# Fitting a nanobody to a ribonuclease P protein

How does a binder grip a surface made largely of loops? This site on the ribonuclease P protein component from Rhodospirillales is rich in proline, serine and alanine. Such residues offer small nonpolar patches and exposed backbone, but little charge to pair with.

The target sequence is: MAMPGARLTRRADYLRVAATRKKAATGGLILQAAPMNPSALSSDPSPAPSFRIGYTCSRKVGNAVARNRARRRLKEAAARLFAHARPGYDYVLIGRSETVSRPFAQLLADLKAALEKLGLYCESEPCPTAGKPS

The starting nanobody, which has no reliably predicted pose, is: EVQLVESGGGLVQAGGSLGLSCSASGLIVRINPVGWYRQAPGKQREFVARIFVDDSTYYADTVKGRFTISRDNAKNTVYLQMNSLKPEDTAVYYCSSADYRNRGYWGQGTLVTVSS

All structures and outcomes here are model predictions, and experiments might show otherwise. Residues are numbered sequentially along each chain, without an antibody numbering scheme. Each candidate changes the best nanobody so far, called the parent.

## Ser97 to Lys

What does a long, positive side chain do here in CDR3? It brings a predicted gain, and Lys97 is carried forward. The nanobody now settles into a pose, with the lysine just grazing the target's Pro47. So faint a contact does not explain the improvement.

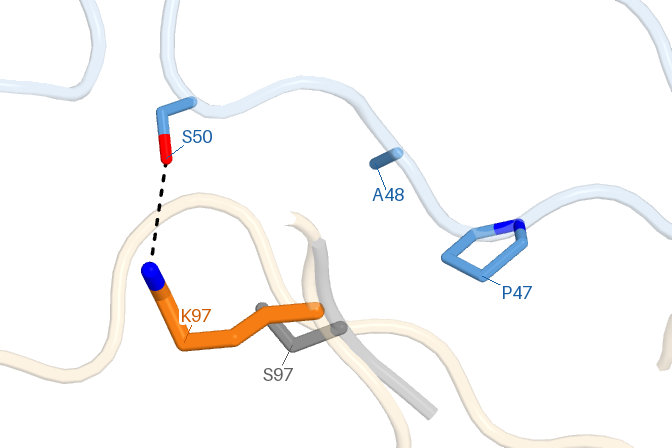
Ser97 to Lys near the target's Pro47, Ala48 and Ser50, with the old side chain gray, the new one orange and target residues blue. In every panel, a dashed line is a polar contact in that particular model; the text counts only contacts that most of the models share.

## Pro33 to Ala, Ala98 to Arg, Gly104 to Asn

What if CDR1 loses bulk while CDR3 gains it? Computed binding goes down sharply, and the pose becomes uncertain. In the parent, Pro33 rests against the target's Met36, Ala48, Ser50 and Gly88. Ala98 meets target Pro49 and makes a backbone hydrogen bond to Ser50, while Gly104 skims Pro47. Arginine may be too large for position 98, but no change is tested alone.

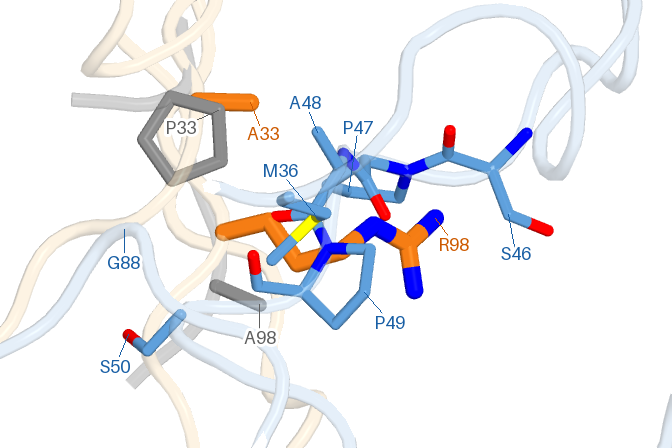
Ala98 to Arg and Pro33 to Ala, overlaid on the parent's pose near target Met36, Ala48, Pro49 and Gly88.

## Tyr58 to Glu

Can an acid replace this CDR2 aromatic? The candidate is predicted to bind far worse and has no dependable pose. Tyr58 lies against the target's Pro38, and a charged carboxylate is probably a poor partner for that nonpolar ring.

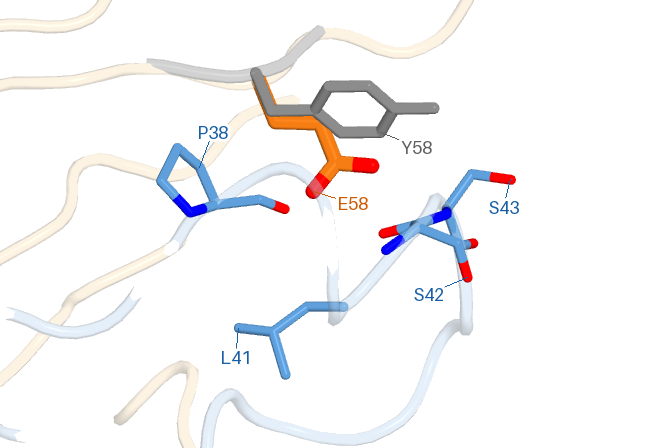
Tyr58 to Glu, overlaid on the parent's pose beside target Pro38, Leu41, Ser42 and Ser43.

## Tyr58 to Leu

How does a nonpolar residue fare in the same place? This too is a large predicted loss, with no settled pose. Charge cannot be the whole story at position 58, and hydrophobicity alone does not seem enough to preserve the fit with target Pro38.

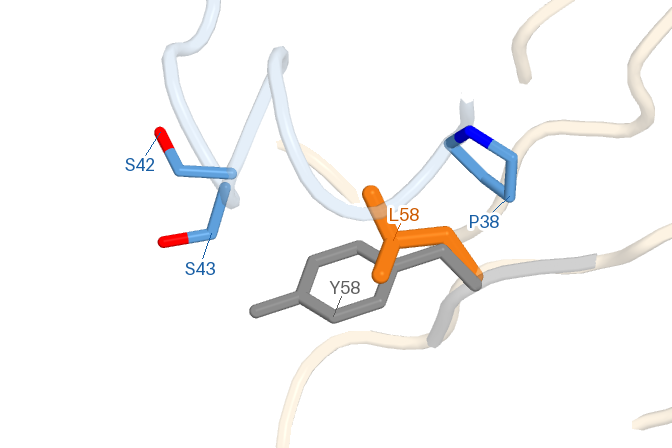
Tyr58 to Leu, overlaid on the parent's pose beside target Pro38, Ser42 and Ser43.

## Ile28 to Trp, Asp99 to Tyr, Gly104 to Leu

What comes of larger side chains in CDR1 and CDR3? The nanobody is much less likely to bind, by the model, which can no longer place it. Ile28 has no lasting contact in the parent, Asp99 hydrogen-bonds through its backbone to target Ser50, and Gly104 brushes Pro47. The added bulk could disturb either loop.

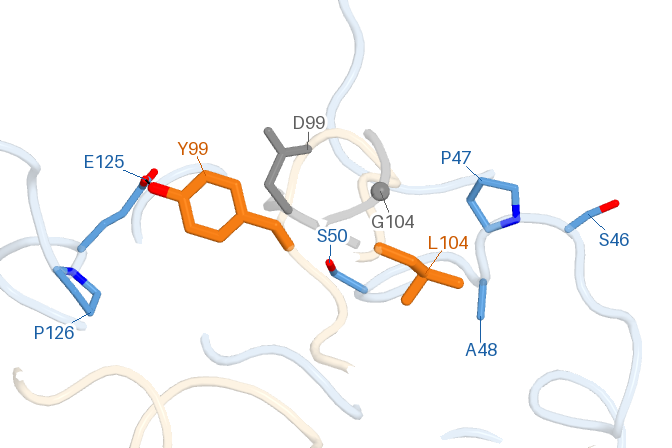
Asp99 to Tyr and Gly104 to Leu near target Pro47, Ser50, Glu125 and Pro126.

## Val53 to Ile, Asp99 to Glu, Arg101 to Lys

What happens when each change keeps its chemical class? The result is a far poorer predicted binder, without a clear pose. In the parent, CDR2's Val53 touches target Pro35 and Gly88. In CDR3, Asp99 has its backbone bond to target Ser50, and Arg101 lightly meets Ala2, Met3 and Gly5. These contacts identify no culprit, but similar chemistry need not mean similar fit.

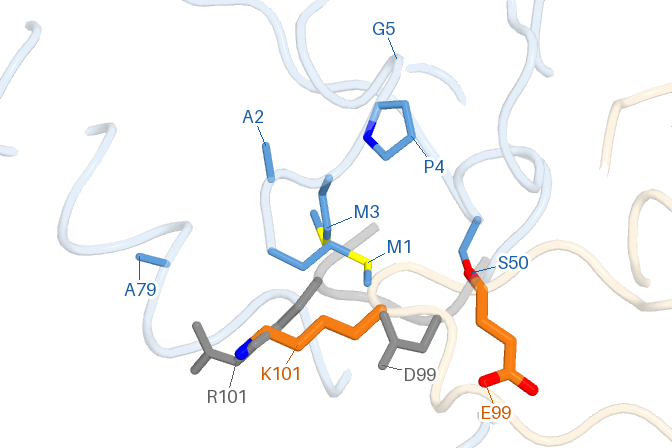
Asp99 to Glu and Arg101 to Lys near target Ala2, Met3, Gly5 and Ser50.

## Pro33 to Ile, Tyr58 to Asn, Ala98 to Ser

How does a change in each CDR play out? Computed binding goes up, and this candidate becomes the parent. Ile33 keeps proline's contacts with target Met36 and Gly88, though not Ala48 and Ser50. Asn58 stays against Pro38. Ser98 still meets Pro49 and hydrogen-bonds to the backbone of Ala48, in place of alanine's backbone bond to Ser50.

Elsewhere, the nanobody's Asn102 gains a hydrogen bond to the backbone of target Gly5. Its Arg50 trades bonds to the target's Asp44 and Ser46 backbone for contact with Ala48. A small hydroxyl plausibly suits exposed backbone, but the credit belongs to the changes together.

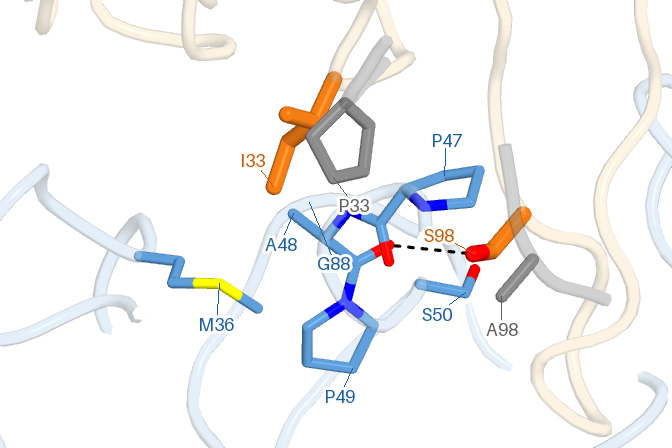
Pro33 to Ile and Ala98 to Ser near target Met36, Ala48, Pro49 and Gly88.

## Ser56 to Trp

What does a broad ring do at this CDR2 position? It causes a large predicted loss. Trp56 touches target Pro38, just as serine does. The nanobody's Asp99 regains its backbone bond to target Ser50, but Asn102 loses its bond to Gly5. The bulk may shift the whole nanobody without reaching any new partner.

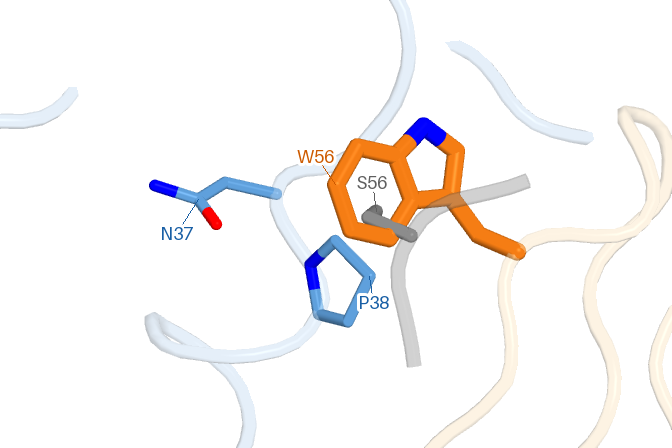
Ser56 to Trp beside target Asn37 and Pro38.

## Arg50 to Glu, Ser98 to Arg, Arg103 to Tyr

What follows from rearranging charges in CDR2 and CDR3? The candidate is predicted to bind much worse, and its pose is unresolved. The parent's Arg50 lies against target Ala48, Ser98 engages Ala48 and Pro49, and Arg103 has no stable partner. Glutamate cannot donate hydrogen bonds to backbone carbonyls as arginine can, and Arg98 may crowd the loop. Either could contribute.

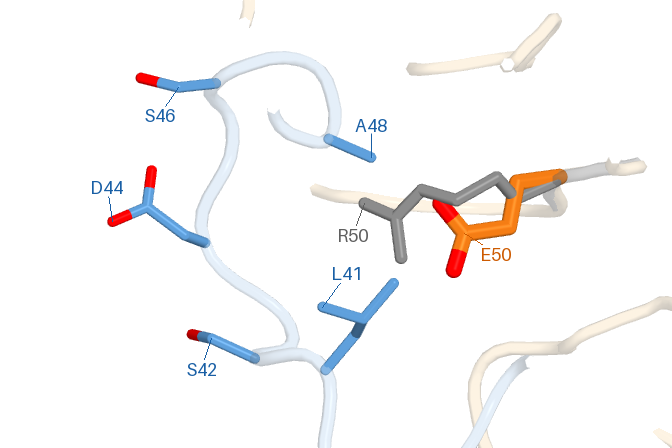
Arg50 to Glu, overlaid on the parent's pose near target Ser42, Asp44, Ser46 and Ala48.

## Val53 to Asn, Asn58 to Trp, Tyr100 to Asn

What if CDR2 gains an aromatic and CDR3 gives one up? Computed binding drops steeply, leaving no trustworthy pose. In the parent, Val53 touches target Gly88 and Asn58 touches Pro38. Tyr100 nestles against Phe51, Ala83 and Pro126 and shares a backbone-to-backbone hydrogen bond with Gly5. Asparagine would cover less of that nonpolar patch, although the other changes may also matter.

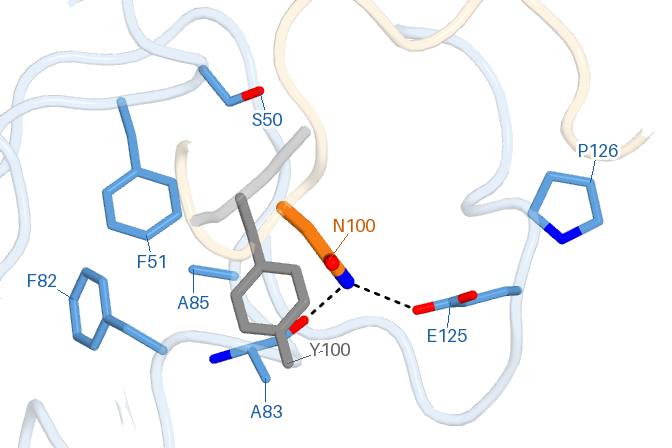
Tyr100 to Asn near target Phe51, Ala83 and Pro126.

## Gly104 to Pro

Does stiffening CDR3 make a difference? Predicted binding is essentially unchanged, so the parent stays. Pro104 sits more firmly against target Pro47 than glycine does. The nanobody's Asn32 gains contact with target Pro87, and its Arg50 leaves Ala48 to bond with the Asp44 and Ser46 backbone. However, Tyr37 loses target Pro45 and Asn102 loses its bond to Gly5. These shifts appear to cancel.

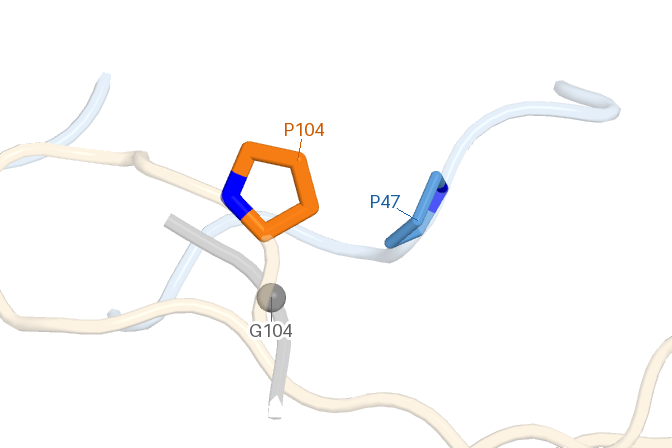
Gly104 to Pro beside target Pro47.

## Tyr105 to Trp

What is the effect of a larger aromatic at the end of CDR3? It makes a much poorer predicted binder, with no reliable placement. Tyr105 has no persistent contact with the target, so the contacts do not explain this. An effect on the loop's shape is possible.

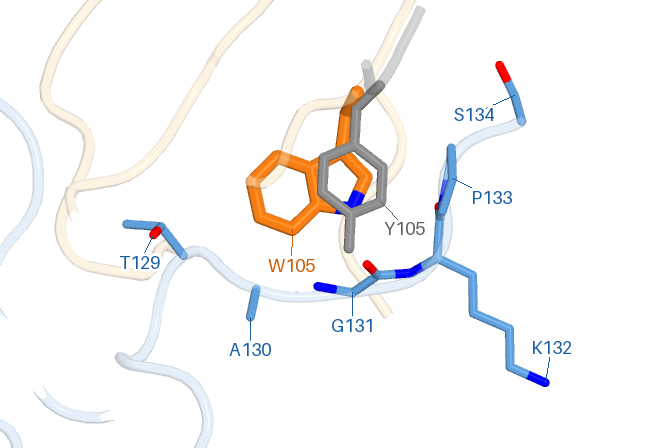
Tyr105 to Trp, overlaid on the parent's pose near the target's Thr129 to Ser134 stretch.

## Leu27 to Ile, Arg30 to Ser, Gly104 to Thr

What do two CDR1 changes and a threonine in CDR3 produce? The candidate is more likely to bind, by the model, and all three changes are kept. Arg30 sits near the target's positively charged Arg86, so neutral Ser30 probably relieves repulsion, despite making no steady contact itself. Ile27 gives up leucine's faint touch on target Thr129, while Thr104 rests against Pro47 more fully than glycine.

The nanobody also gains contacts from Asn32 to target Pro87 and from Phe47 to Pro45, and its Arg50 bonds to the Ser46 backbone. Each change's share of the improvement is unknown.

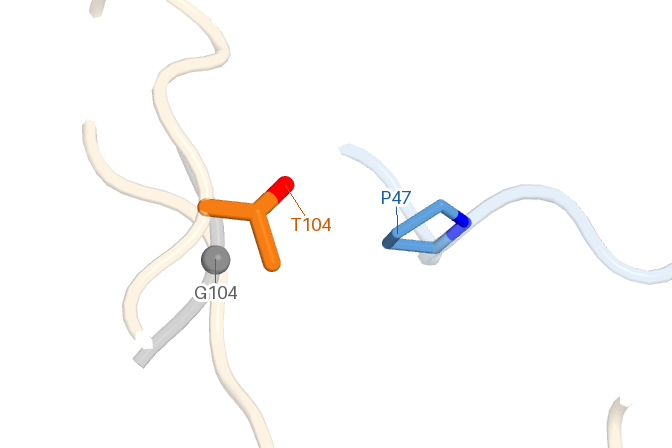
Gly104 to Thr beside target Pro47.

## Ile33 to Thr

Can a smaller, polar branched residue serve here in CDR1? Predicted binding suffers a large loss. Ile33 in this parent spans target Met36, Ala48 and Gly88, whereas threonine reaches only Ala48. The nanobody's Ile31 also loses contact with target Arg86. This spot seems to need enough nonpolar surface to bridge these parts of the target.

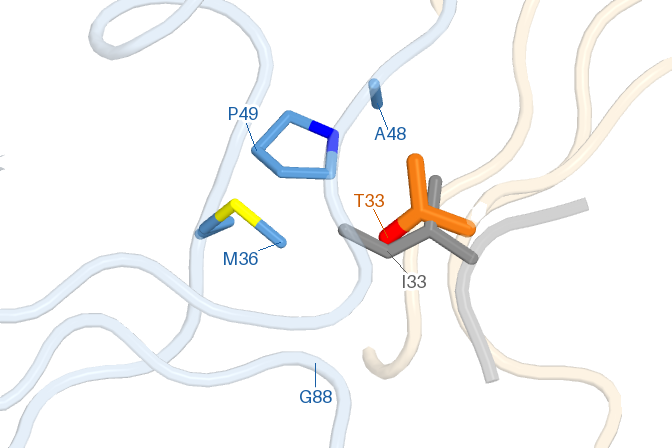
Ile33 to Thr near target Met36, Ala48, Pro49 and Gly88.

## Asn32 to Met

What about a longer, nonpolar side chain next door? The candidate is predicted to bind worse. Met32 keeps asparagine's contact with target Pro87 and adds Pro128, but the nanobody's Asp54 loses Pro35. The extra reach in CDR1 may come at the expense of CDR2's fit.

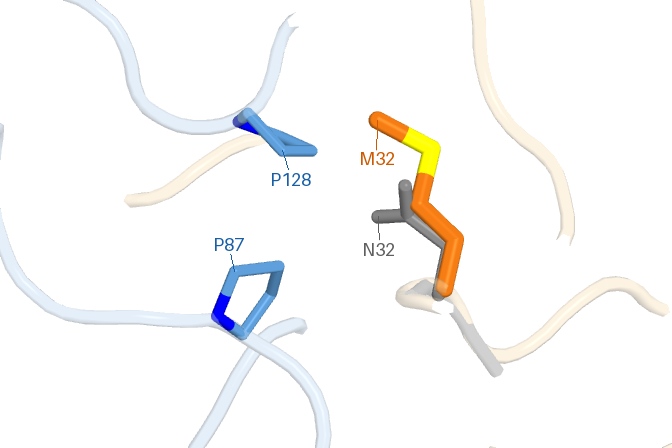
Asn32 to Met beside target Pro87 and Pro128.

## Arg50 to His, Phe52 to Tyr, Ser98 to Tyr

How do new rings in CDR2 and CDR3 fare? Computed binding goes far down, and no clear pose emerges. The parent's Arg50 lies along target Leu41 and hydrogen-bonds to the Ser42 and Ser46 backbone. Phe52 covers Met36, Asn37, Pro38 and Leu41, while Ser98 engages Ala48 and Pro49. Histidine may be too short and either tyrosine too bulky, but the effects cannot be separated.

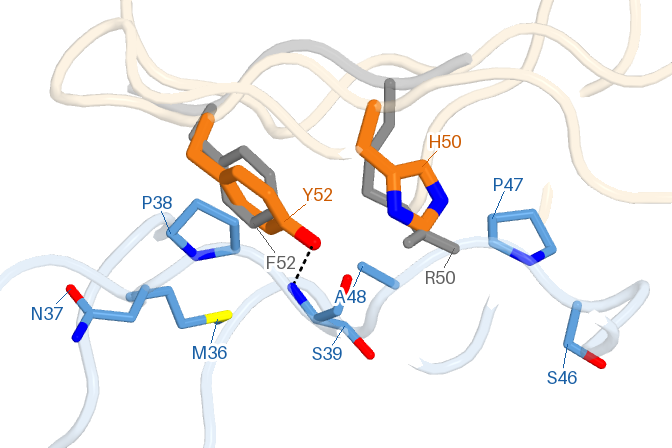
Phe52 to Tyr and Arg50 to His near target Met36, Asn37, Pro38 and Ser46.

## Ser98 to Asp

Can a small acid stand in for the hydroxyl in CDR3? The nanobody becomes far less likely to bind, by the model. Asp98 still touches target Pro49, but a backbone bond to Ser50 replaces serine's hydrogen bond to the Ala48 backbone. The nanobody's Asn32 also loses target Pro87, and Asn58 loses a hydrogen bond to the Pro38 backbone. Because alanine is tolerated here, the trouble probably includes aspartate's charge or size, beyond the missing hydroxyl.

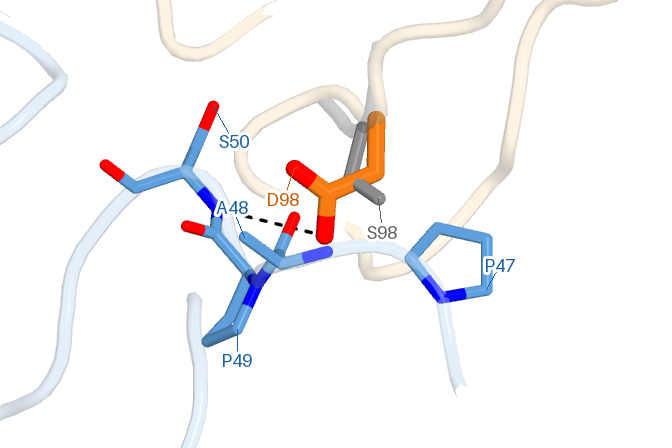
Ser98 to Asp near target Pro47, Ala48, Pro49 and Ser50.

## What this target wants from a binder

The best design carries Ile27, Ser30, Ile33, Asn58, Lys97, Ser98 and Thr104. It is a far better predicted binder than the start, with moderate confidence in its interface.

Its sequence is: EVQLVESGGGLVQAGGSLGLSCSASGIIVSINIVGWYRQAPGKQREFVARIFVDDSTNYADTVKGRFTISRDNAKNTVYLQMNSLKPEDTAVYYCSKSDYRNRTYWGQGTLVTVSS

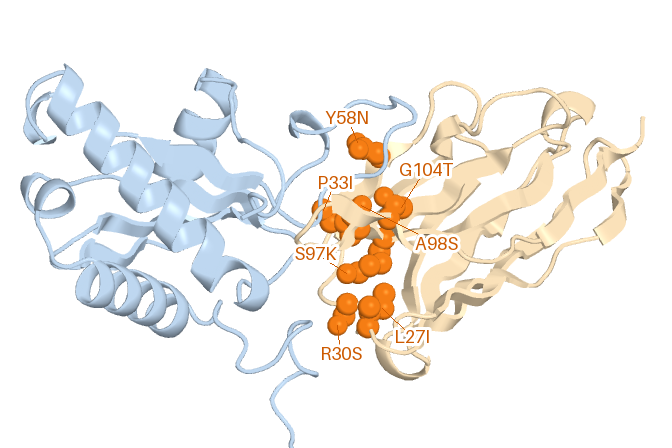
The final complex, with the target pale blue, the nanobody pale orange and side chains that differ from the start as orange spheres.

The predictions favor nonpolar contact with the target's loops, combined with hydrogen bonds to their backbone. Nanobody position 33 suits a nonpolar residue such as isoleucine, bridging target Met36, Ala48 and Gly88. Position 98 suits a small, neutral one, with serine able to bond to Ala48. Around target Pro38, the favored nanobody combination is aromatic Phe52, small Ser56 and hydrogen-bonding Asn58.

The nanobody's Arg50, Tyr37 and Asn102 also bond to target backbone. Tyr100 covers target Phe51 and Ala83, and Thr104 and Trp106 meet Pro47. These roles rest on modelled contacts rather than isolated changes. Lys97 helps on its own, for unclear reasons, and a neutral position 30 probably suits the nearby target Arg86.

The predictions disfavor Thr33, Asp98, Glu or Leu at 58, Trp at 56 or 105 and, less severely, Met32. At this site, a larger side chain or an added contact appears useful only if the rest of the interface stays in place.